Minibinder substitutions against an MntA family antitoxin

The target is a type VII toxin-antitoxin system MntA family adenylyltransferase antitoxin from Fusobacteriaceae.

Target sequence: MDEIILKSIIECLKDFECKVIYIFGSYAIGKVNEESDIDIAFLSDKKIEKYDIFIKAQEISSKVNREIDLIDLKDSTTVFQNQVVRNGVVILDKEPIEREKFEIVVLKKYMELNELRKELLDDYSENLEEFIRSRRN

Starting binder: QNAEEAIDKILIVIEVLDYDSGEDGFSTEGFEELFSIGKEIGENIDDDDDEVKSLIEKALSMVESLMEKAQDNDELMELYKILRKLIEKFQKLR

Predicted structure:
């Protein structure tokens, strides 16, 4: 049953040319509710419009008979990316080395937010400009 | 010192707030919406004054709502004040 759902998700997302697909949230951690929503996050080099993501989520939802939340990781915050990377289950991985690099960058950016928080509470205007410049490496 | 740099500052502070709320188990859904609004403002930075003005006013309204929920957390309140100030400065630049 779960295997059929995962295959349906991957097949539906084929035209998004995903490099990586994650399942996250309650479905990924094995919650025992058959009506649980399925939270899906993907990485693709293709620019995908928000409207197309919405329509695709409805298509998947119709096929698997569950509510679908479908997220383009490229357009989400670092905090959200970190949650998906740490707690999600990879169901498609076409680029293992590139995925590992992405996950390392997300962790690095996440750790940098903690330091920036301290600096903003001290002197936000100077420290924010310095932070932006330092990220260009 | 242009409008693009100002929006980058806004987006980074939204992410810092998102980070801070995640530490307390607070929902991140509101910050994803605020972040998306900020990105949309950046994409339309040179365009229609009325549409960008509406997005800015929506962002400020969301920040005010979040500040009401954060009244008892001095550090969180200070971060929201920084974000509001950056948005107000951006509004004056355009």

All structures and binding outcomes here are predictions from modelled interfaces, not measurements.

Round 1 tries E32A+K39E in the binder's second helix, and the modelled interaction gets weaker. In the starting design, E32 hydrogen bonds to target T77 and lies against S76 and F80, while K39 forms a salt bridge with target D75. Alanine cannot make those hydrogen bonds, and E39 may repel D75. The variant has no reliable pose to confirm either idea.

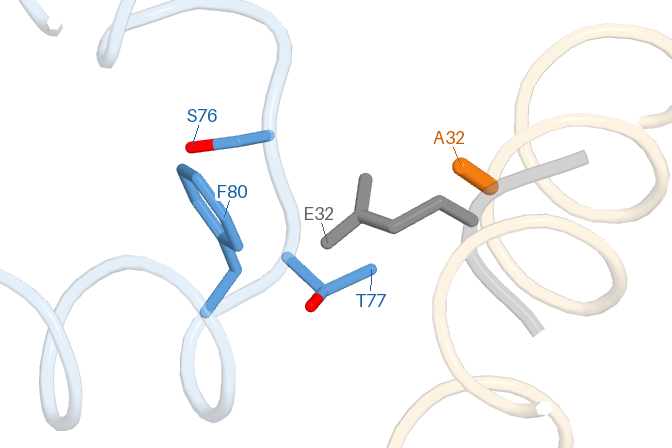
E32A near target S76, T77 and F80, with the old side chain gray, the new one orange and target residues blue. Here and below, any dashes link polar atoms that lie close in one sampled model; only those that persist from model to model count as bonds in the text.

Round 2, Y19Q+E78G, is predicted to be very harmful. Y19, in the first helix, rests against target Y110, L113 and N114, and E78, in the fourth, touches target L121. The variant's placement is uncertain, but losing a broad ring and putting flexible glycine in a helix are both plausible costs.

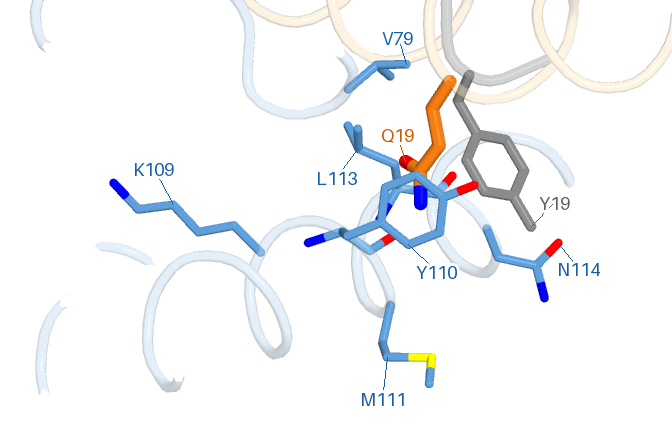
Y19Q overlaid on the earlier pose, near target Y110, L113 and N114.

With K9E+K39L in round 3, the modelled interaction gets much stronger. Binder position 9, in the first helix, gives up its salt bridge to target E129 but stays against L128 and I132. L39 trades the salt bridge to target D75 for simple contact. Binder L79 and L86 also pick up target R117 and L128, respectively. The helices may seat better, though the contacts do not fully explain so large a gain. This variant becomes the current lead.

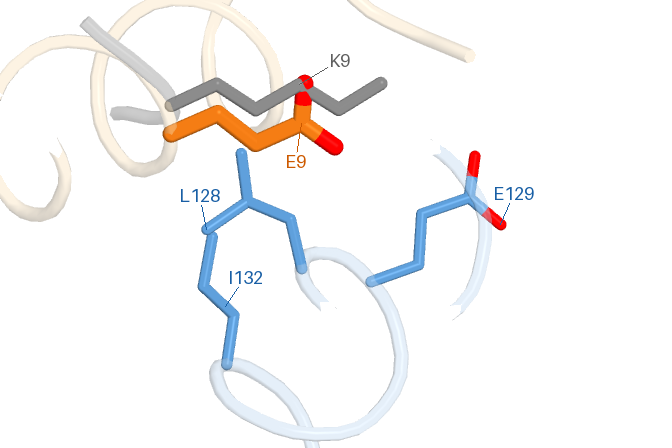
K9E beside target L128, E129 and I132.

Round 4 brings D18A+E23Q, both in the first helix, and is predicted to be helpful. A18 loses the aspartate's hydrogen bond to target T77 but still touches V79, a nonpolar neighbour that should suit a methyl group. Q23 hydrogen bonds to target Y110, whereas E23 has no lasting contact. Either could account for the gain, and both join the current lead.

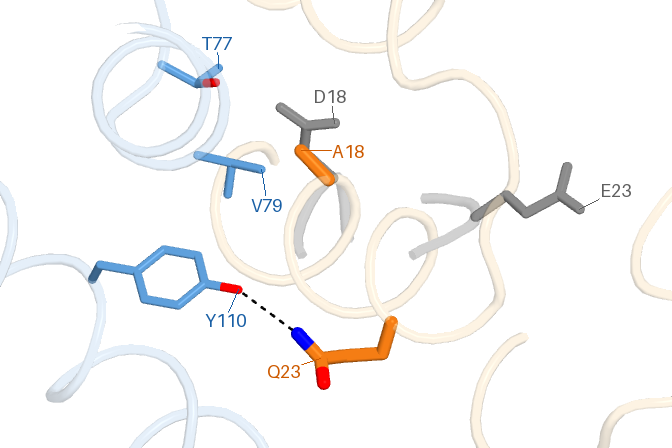
D18A and E23Q with target T77, V79 and Y110.

In round 5, D20S+F35I leaves the modelled interaction about the same. S20, in the first helix, only grazes target R117, with which D20 forms a salt bridge. I35, in the second, keeps target S76 and T77 but no longer reaches D75. A few nonpolar contacts along the first helix also disappear. Neither that bridge nor the ring seems essential, and the current lead is kept.

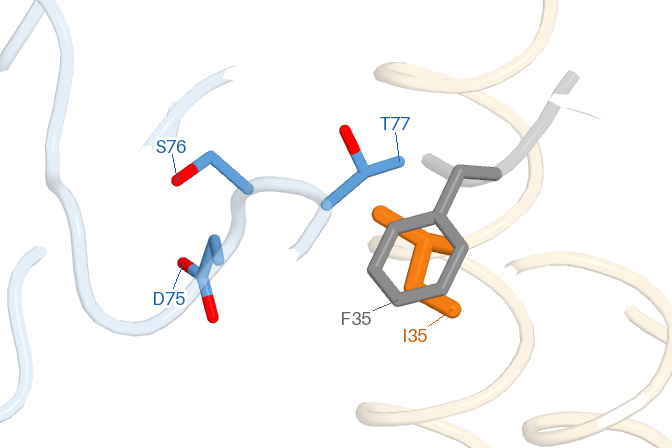
F35I beside target D75, S76 and T77.

The modelled interaction gets stronger in round 6 with G22D+T28I+R84M. G22 in the first helix makes no steady contact, but D22 touches target V79 and hydrogen bonds to Q83 and Y110. In the binder's loop, T28 only brushes target V79 and Q83, whereas I28 settles against V79 and F80, a good match for a greasy side chain. Binder position 84 has no lasting target contact before or after. Elsewhere, binder E15 gains a salt bridge to target R135, while E5 loses one to R136. The individual contributions are unresolved, and all three substitutions enter the current lead.

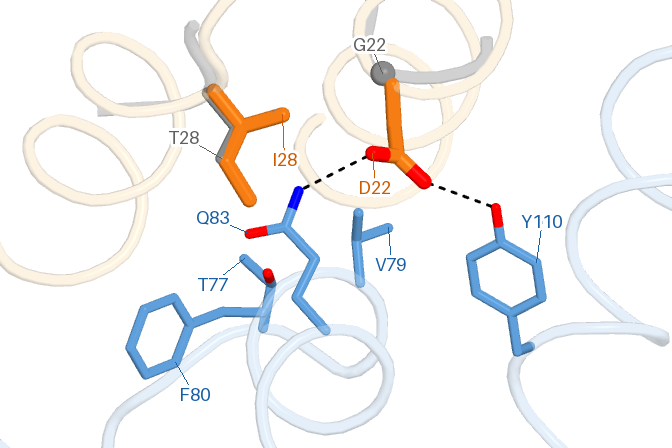
T28I and G22D near target V79, F80, Q83 and Y110.

Round 7 tests Q23H+E75D+E78M, and the modelled interaction gets much weaker. In the current lead, Q23 bonds to target Y110, binder E75 forms a salt bridge with target R117, and both E75 and E78 touch target L121. The model cannot place the variant with confidence, so which of these contacts matters most is unclear.

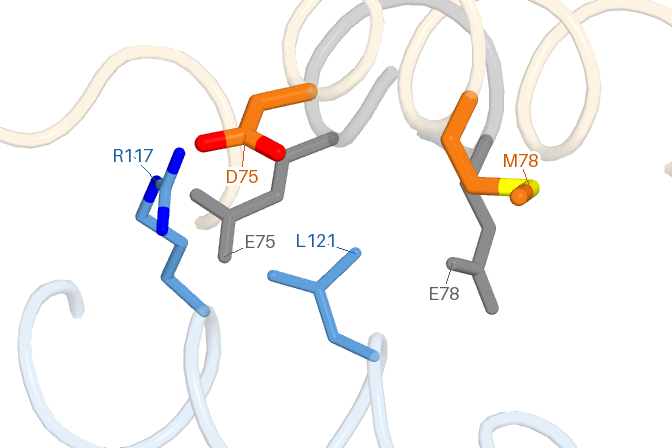
E75D and E78M overlaid on the earlier pose, near target R117 and L121.

I12P+E32D+E75D, in round 8, is predicted to be harmful. The shorter acids keep their main contacts, D32 bonding to target T77 and binder D75 pairing with target R117. I12 sits in the first helix among target L116, L128, F131, I132 and R135, but P12 merely skims L116, and binder E9 and V13 lose target L128. Proline is the likeliest culprit, since it both vacates a hydrophobic patch and tends to break helices.

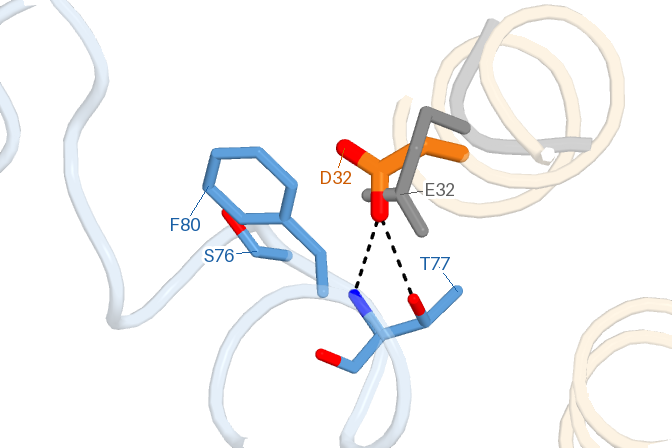
E32D beside target S76, T77 and F80.

Round 9 combines E15Q+D20E+I82Y and is predicted to be very harmful. Binder E15 hydrogen bonds to the side chain and backbone of target T78 and pairs with R135, a salt bridge that neutral glutamine cannot form. E20 lengthens the acid facing target R117, and Y82 adds bulk where I82 meets target L120 and Y124. With no dependable pose, lost charge and crowding remain guesses.

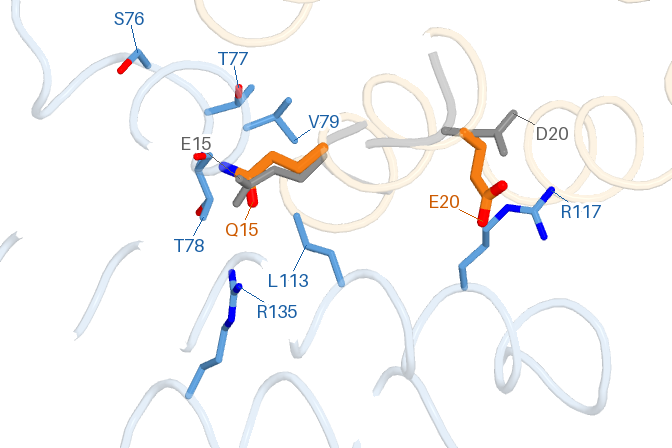
E15Q and D20E overlaid on the earlier pose, near target T78, R117 and R135.

After E5Q+E75M in round 10, the modelled interaction is much weaker. Binder M75 still touches target L121 but cannot form the salt bridge to R117. E5 only grazes target R136, and Q5 has no lasting contact, though nearby binder D8 also loses its bridge to R136. Removing acids from around these arginines probably drives the loss.

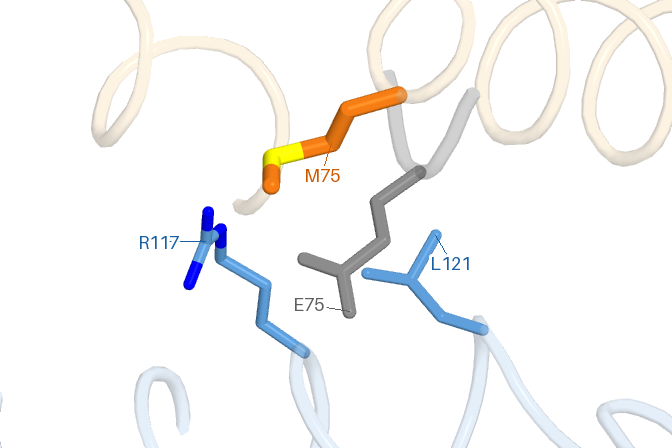
E75M beside target R117 and L121.

Round 11, F35M+S36R, makes the modelled interaction far weaker. F35 covers target D75, S76 and T77, and binder S36 hydrogen bonds to target K50. No trustworthy pose emerges. Since isoleucine appears tolerated at 35, suspicion falls more on the large, positive arginine next to a target lysine.

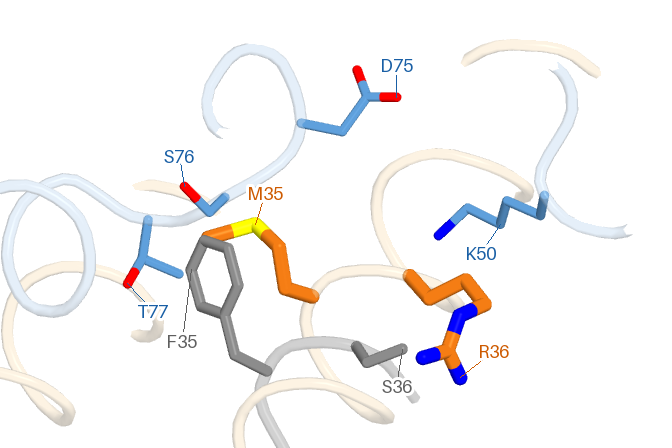
F35M and S36R with target K50, D75, S76 and T77.

In round 12, Y19E+E75K+E78M is predicted to do great harm. The binder gives up the ring that lies against target Y110 and L113, puts a positive charge opposite target R117, and alters a contact with target L121. Lost packing and repulsion are reasonable explanations, but the variant's position is too uncertain to check them.

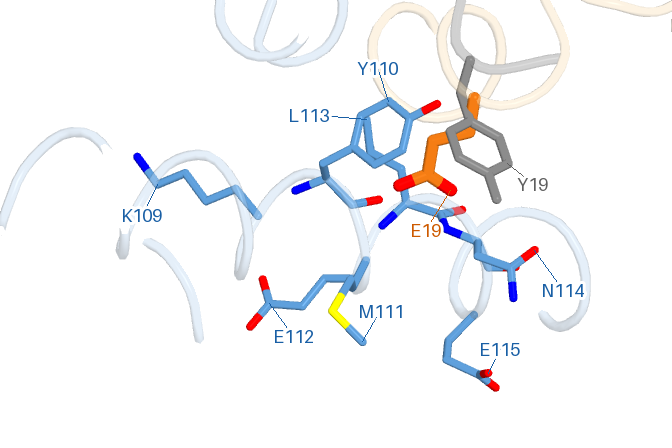
Y19E overlaid on the earlier pose, near target Y110, L113 and N114.

Round 13 tries Y19F+F35Y, which is predicted to be harmless but no improvement. F19 loses the hydrogen bond to target N114 while staying against Y110, L113 and N114, and Y35 keeps the contacts of F35. This suggests that the ring at binder position 19 matters more than its hydroxyl. The current lead stays.

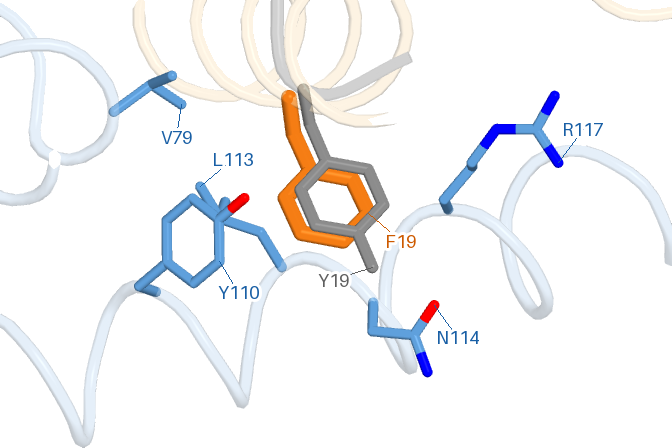
Y19F among target Y110, L113 and N114.

With D8Y+Y19I+I28H in round 14, the modelled interaction gets weaker. Y8 exchanges a salt bridge to target R136 for contact with I132. I19 keeps the tyrosine's neighbours and adds target V79, but cannot bond to N114. H28 leaves target V79 and F80 to hydrogen bond with Q83. Binder E15 also loses its bridge to target R135, and Q23 its bond to Y110. The new contacts apparently do not repay these losses.

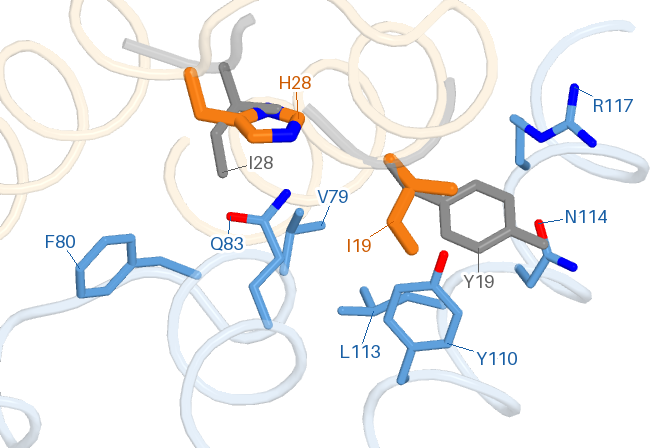
Y19I and I28H near target V79, F80, Q83, Y110 and L113.

Round 15 makes Y19K+L79F, a pair predicted to be very harmful. Lysine replaces the binder's ring with a flexible, charged chain beside target L113. In the fourth helix, phenylalanine may be too large for the spot where binder L79 meets target L120 and L121. Both readings are tentative because the model finds no settled pose.

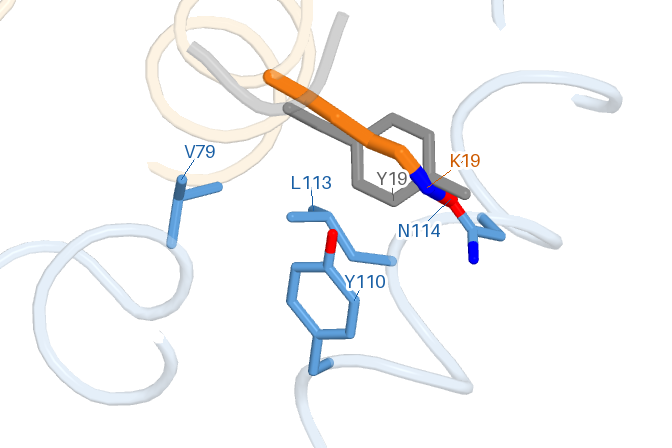
Y19K near target V79, Y110, L113 and N114.

V16A+F35Y follows in round 16, and the modelled interaction gets much weaker. V16, in the middle of the binder's first helix, nestles against target L116, R117 and L120. The variant cannot be placed reliably, but F35Y appears harmless in round 13, which points to alanine underfilling this largely hydrophobic site.

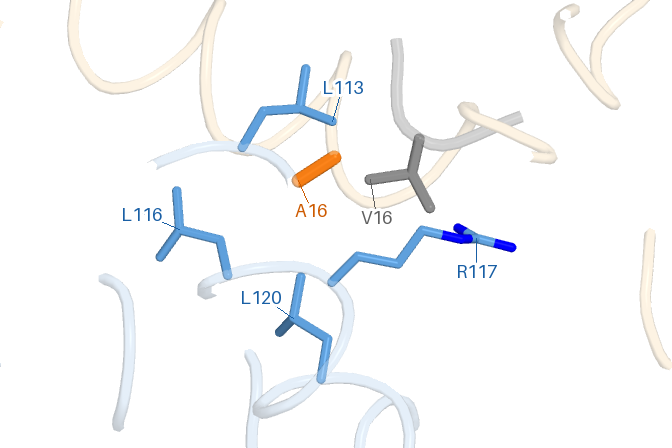
V16A near target L113, L116, R117 and L120.

Round 17 pairs V16Q+D20E and is predicted to be very harmful. E20 preserves the salt bridge to target R117, but Q16 retains only L120 of the valine's partners. Binder D22 loses its bond to target Y110, and binder E78 and L79 lose target L121 and L120, respectively. A longer, polar side chain at 16 probably fits poorly among the leucines and unsettles the surrounding contacts.

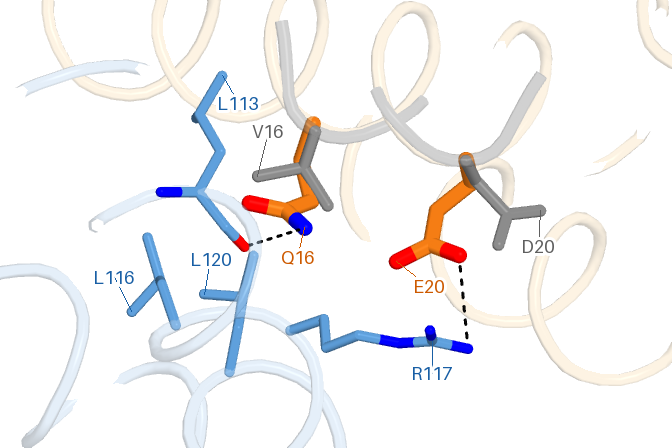
V16Q and D20E with target L113, L116, R117 and L120.

In round 18, E15R+Y19F leaves the modelled interaction far weaker. As Y19F appears tolerated in round 13, the charge reversal is the probable cause. Binder R15 cannot accept hydrogen bonds from target T78 as glutamate does, and would face the like charge of R135, although there is no firm pose to show this.

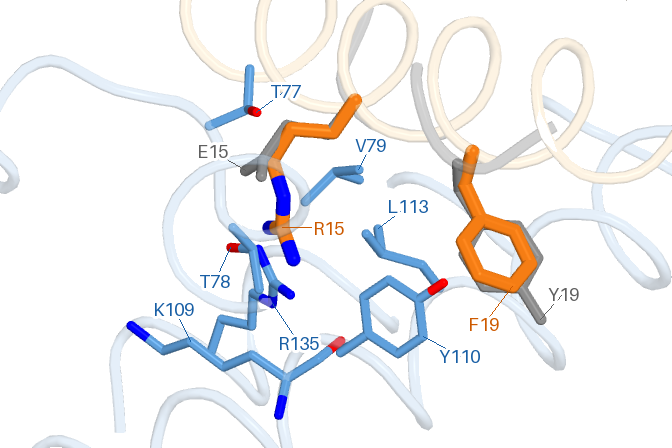
E15R and Y19F overlaid on the earlier pose, near target T78, Y110, L113 and R135.

The best design is the round 6 variant, which carries K9E+D18A+G22D+E23Q+T28I+K39L+R84M. Its modelled interaction is much stronger than that of the starting binder, and its interface is predicted with confidence.

Final binder: QNAEEAIDEILIVIEVLAYDSDQDGFSIEGFEELFSIGLEIGENIDDDDDEVKSLIEKALSMVESLMEKAQDNDELMELYKILMKLIEKFQKLR

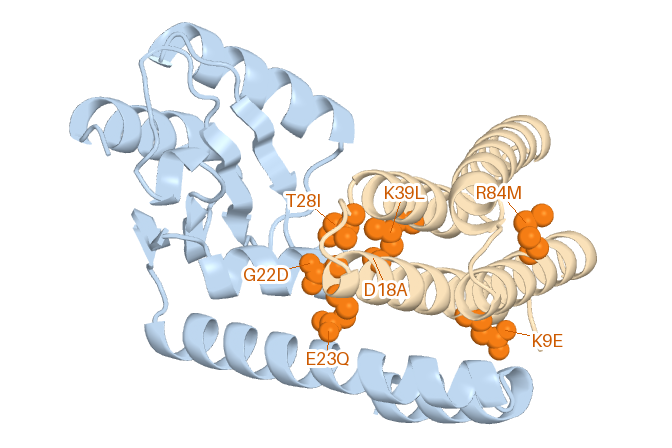
The final complex, with the target pale blue, the binder pale orange and side chains that differ from the start as orange spheres.

The predictions favor a binder that covers the target's hydrophobic surface, with the caveat that every round changes several positions together. Binder I12 and V16 supply branched nonpolar side chains for target L116, L120, L128, F131 and I132, supported by binder L79 and I82. Position 19 does best with an aromatic ring against target Y110 and L113, and I28 suits target V79 and F80.

Around this core, the predictions favor acids: binder E15 for target T78 and R135, binder E75 for R117, and probably D8 for R136. Binder D22, Q23, E32 and S36 provide hydrogen bonds to target Q83, Y110, T77 and K50. Position 35 accepts several bulky side chains, and the salt bridges of binder K9, D20 and K39 appear dispensable.

The predictions argue against proline at binder position 12, a smaller or polar residue at 16, a polar or charged replacement for the ring at 19, loss of the negative charge at 15 or 75, and positive side chains facing target K50, R117 or R135.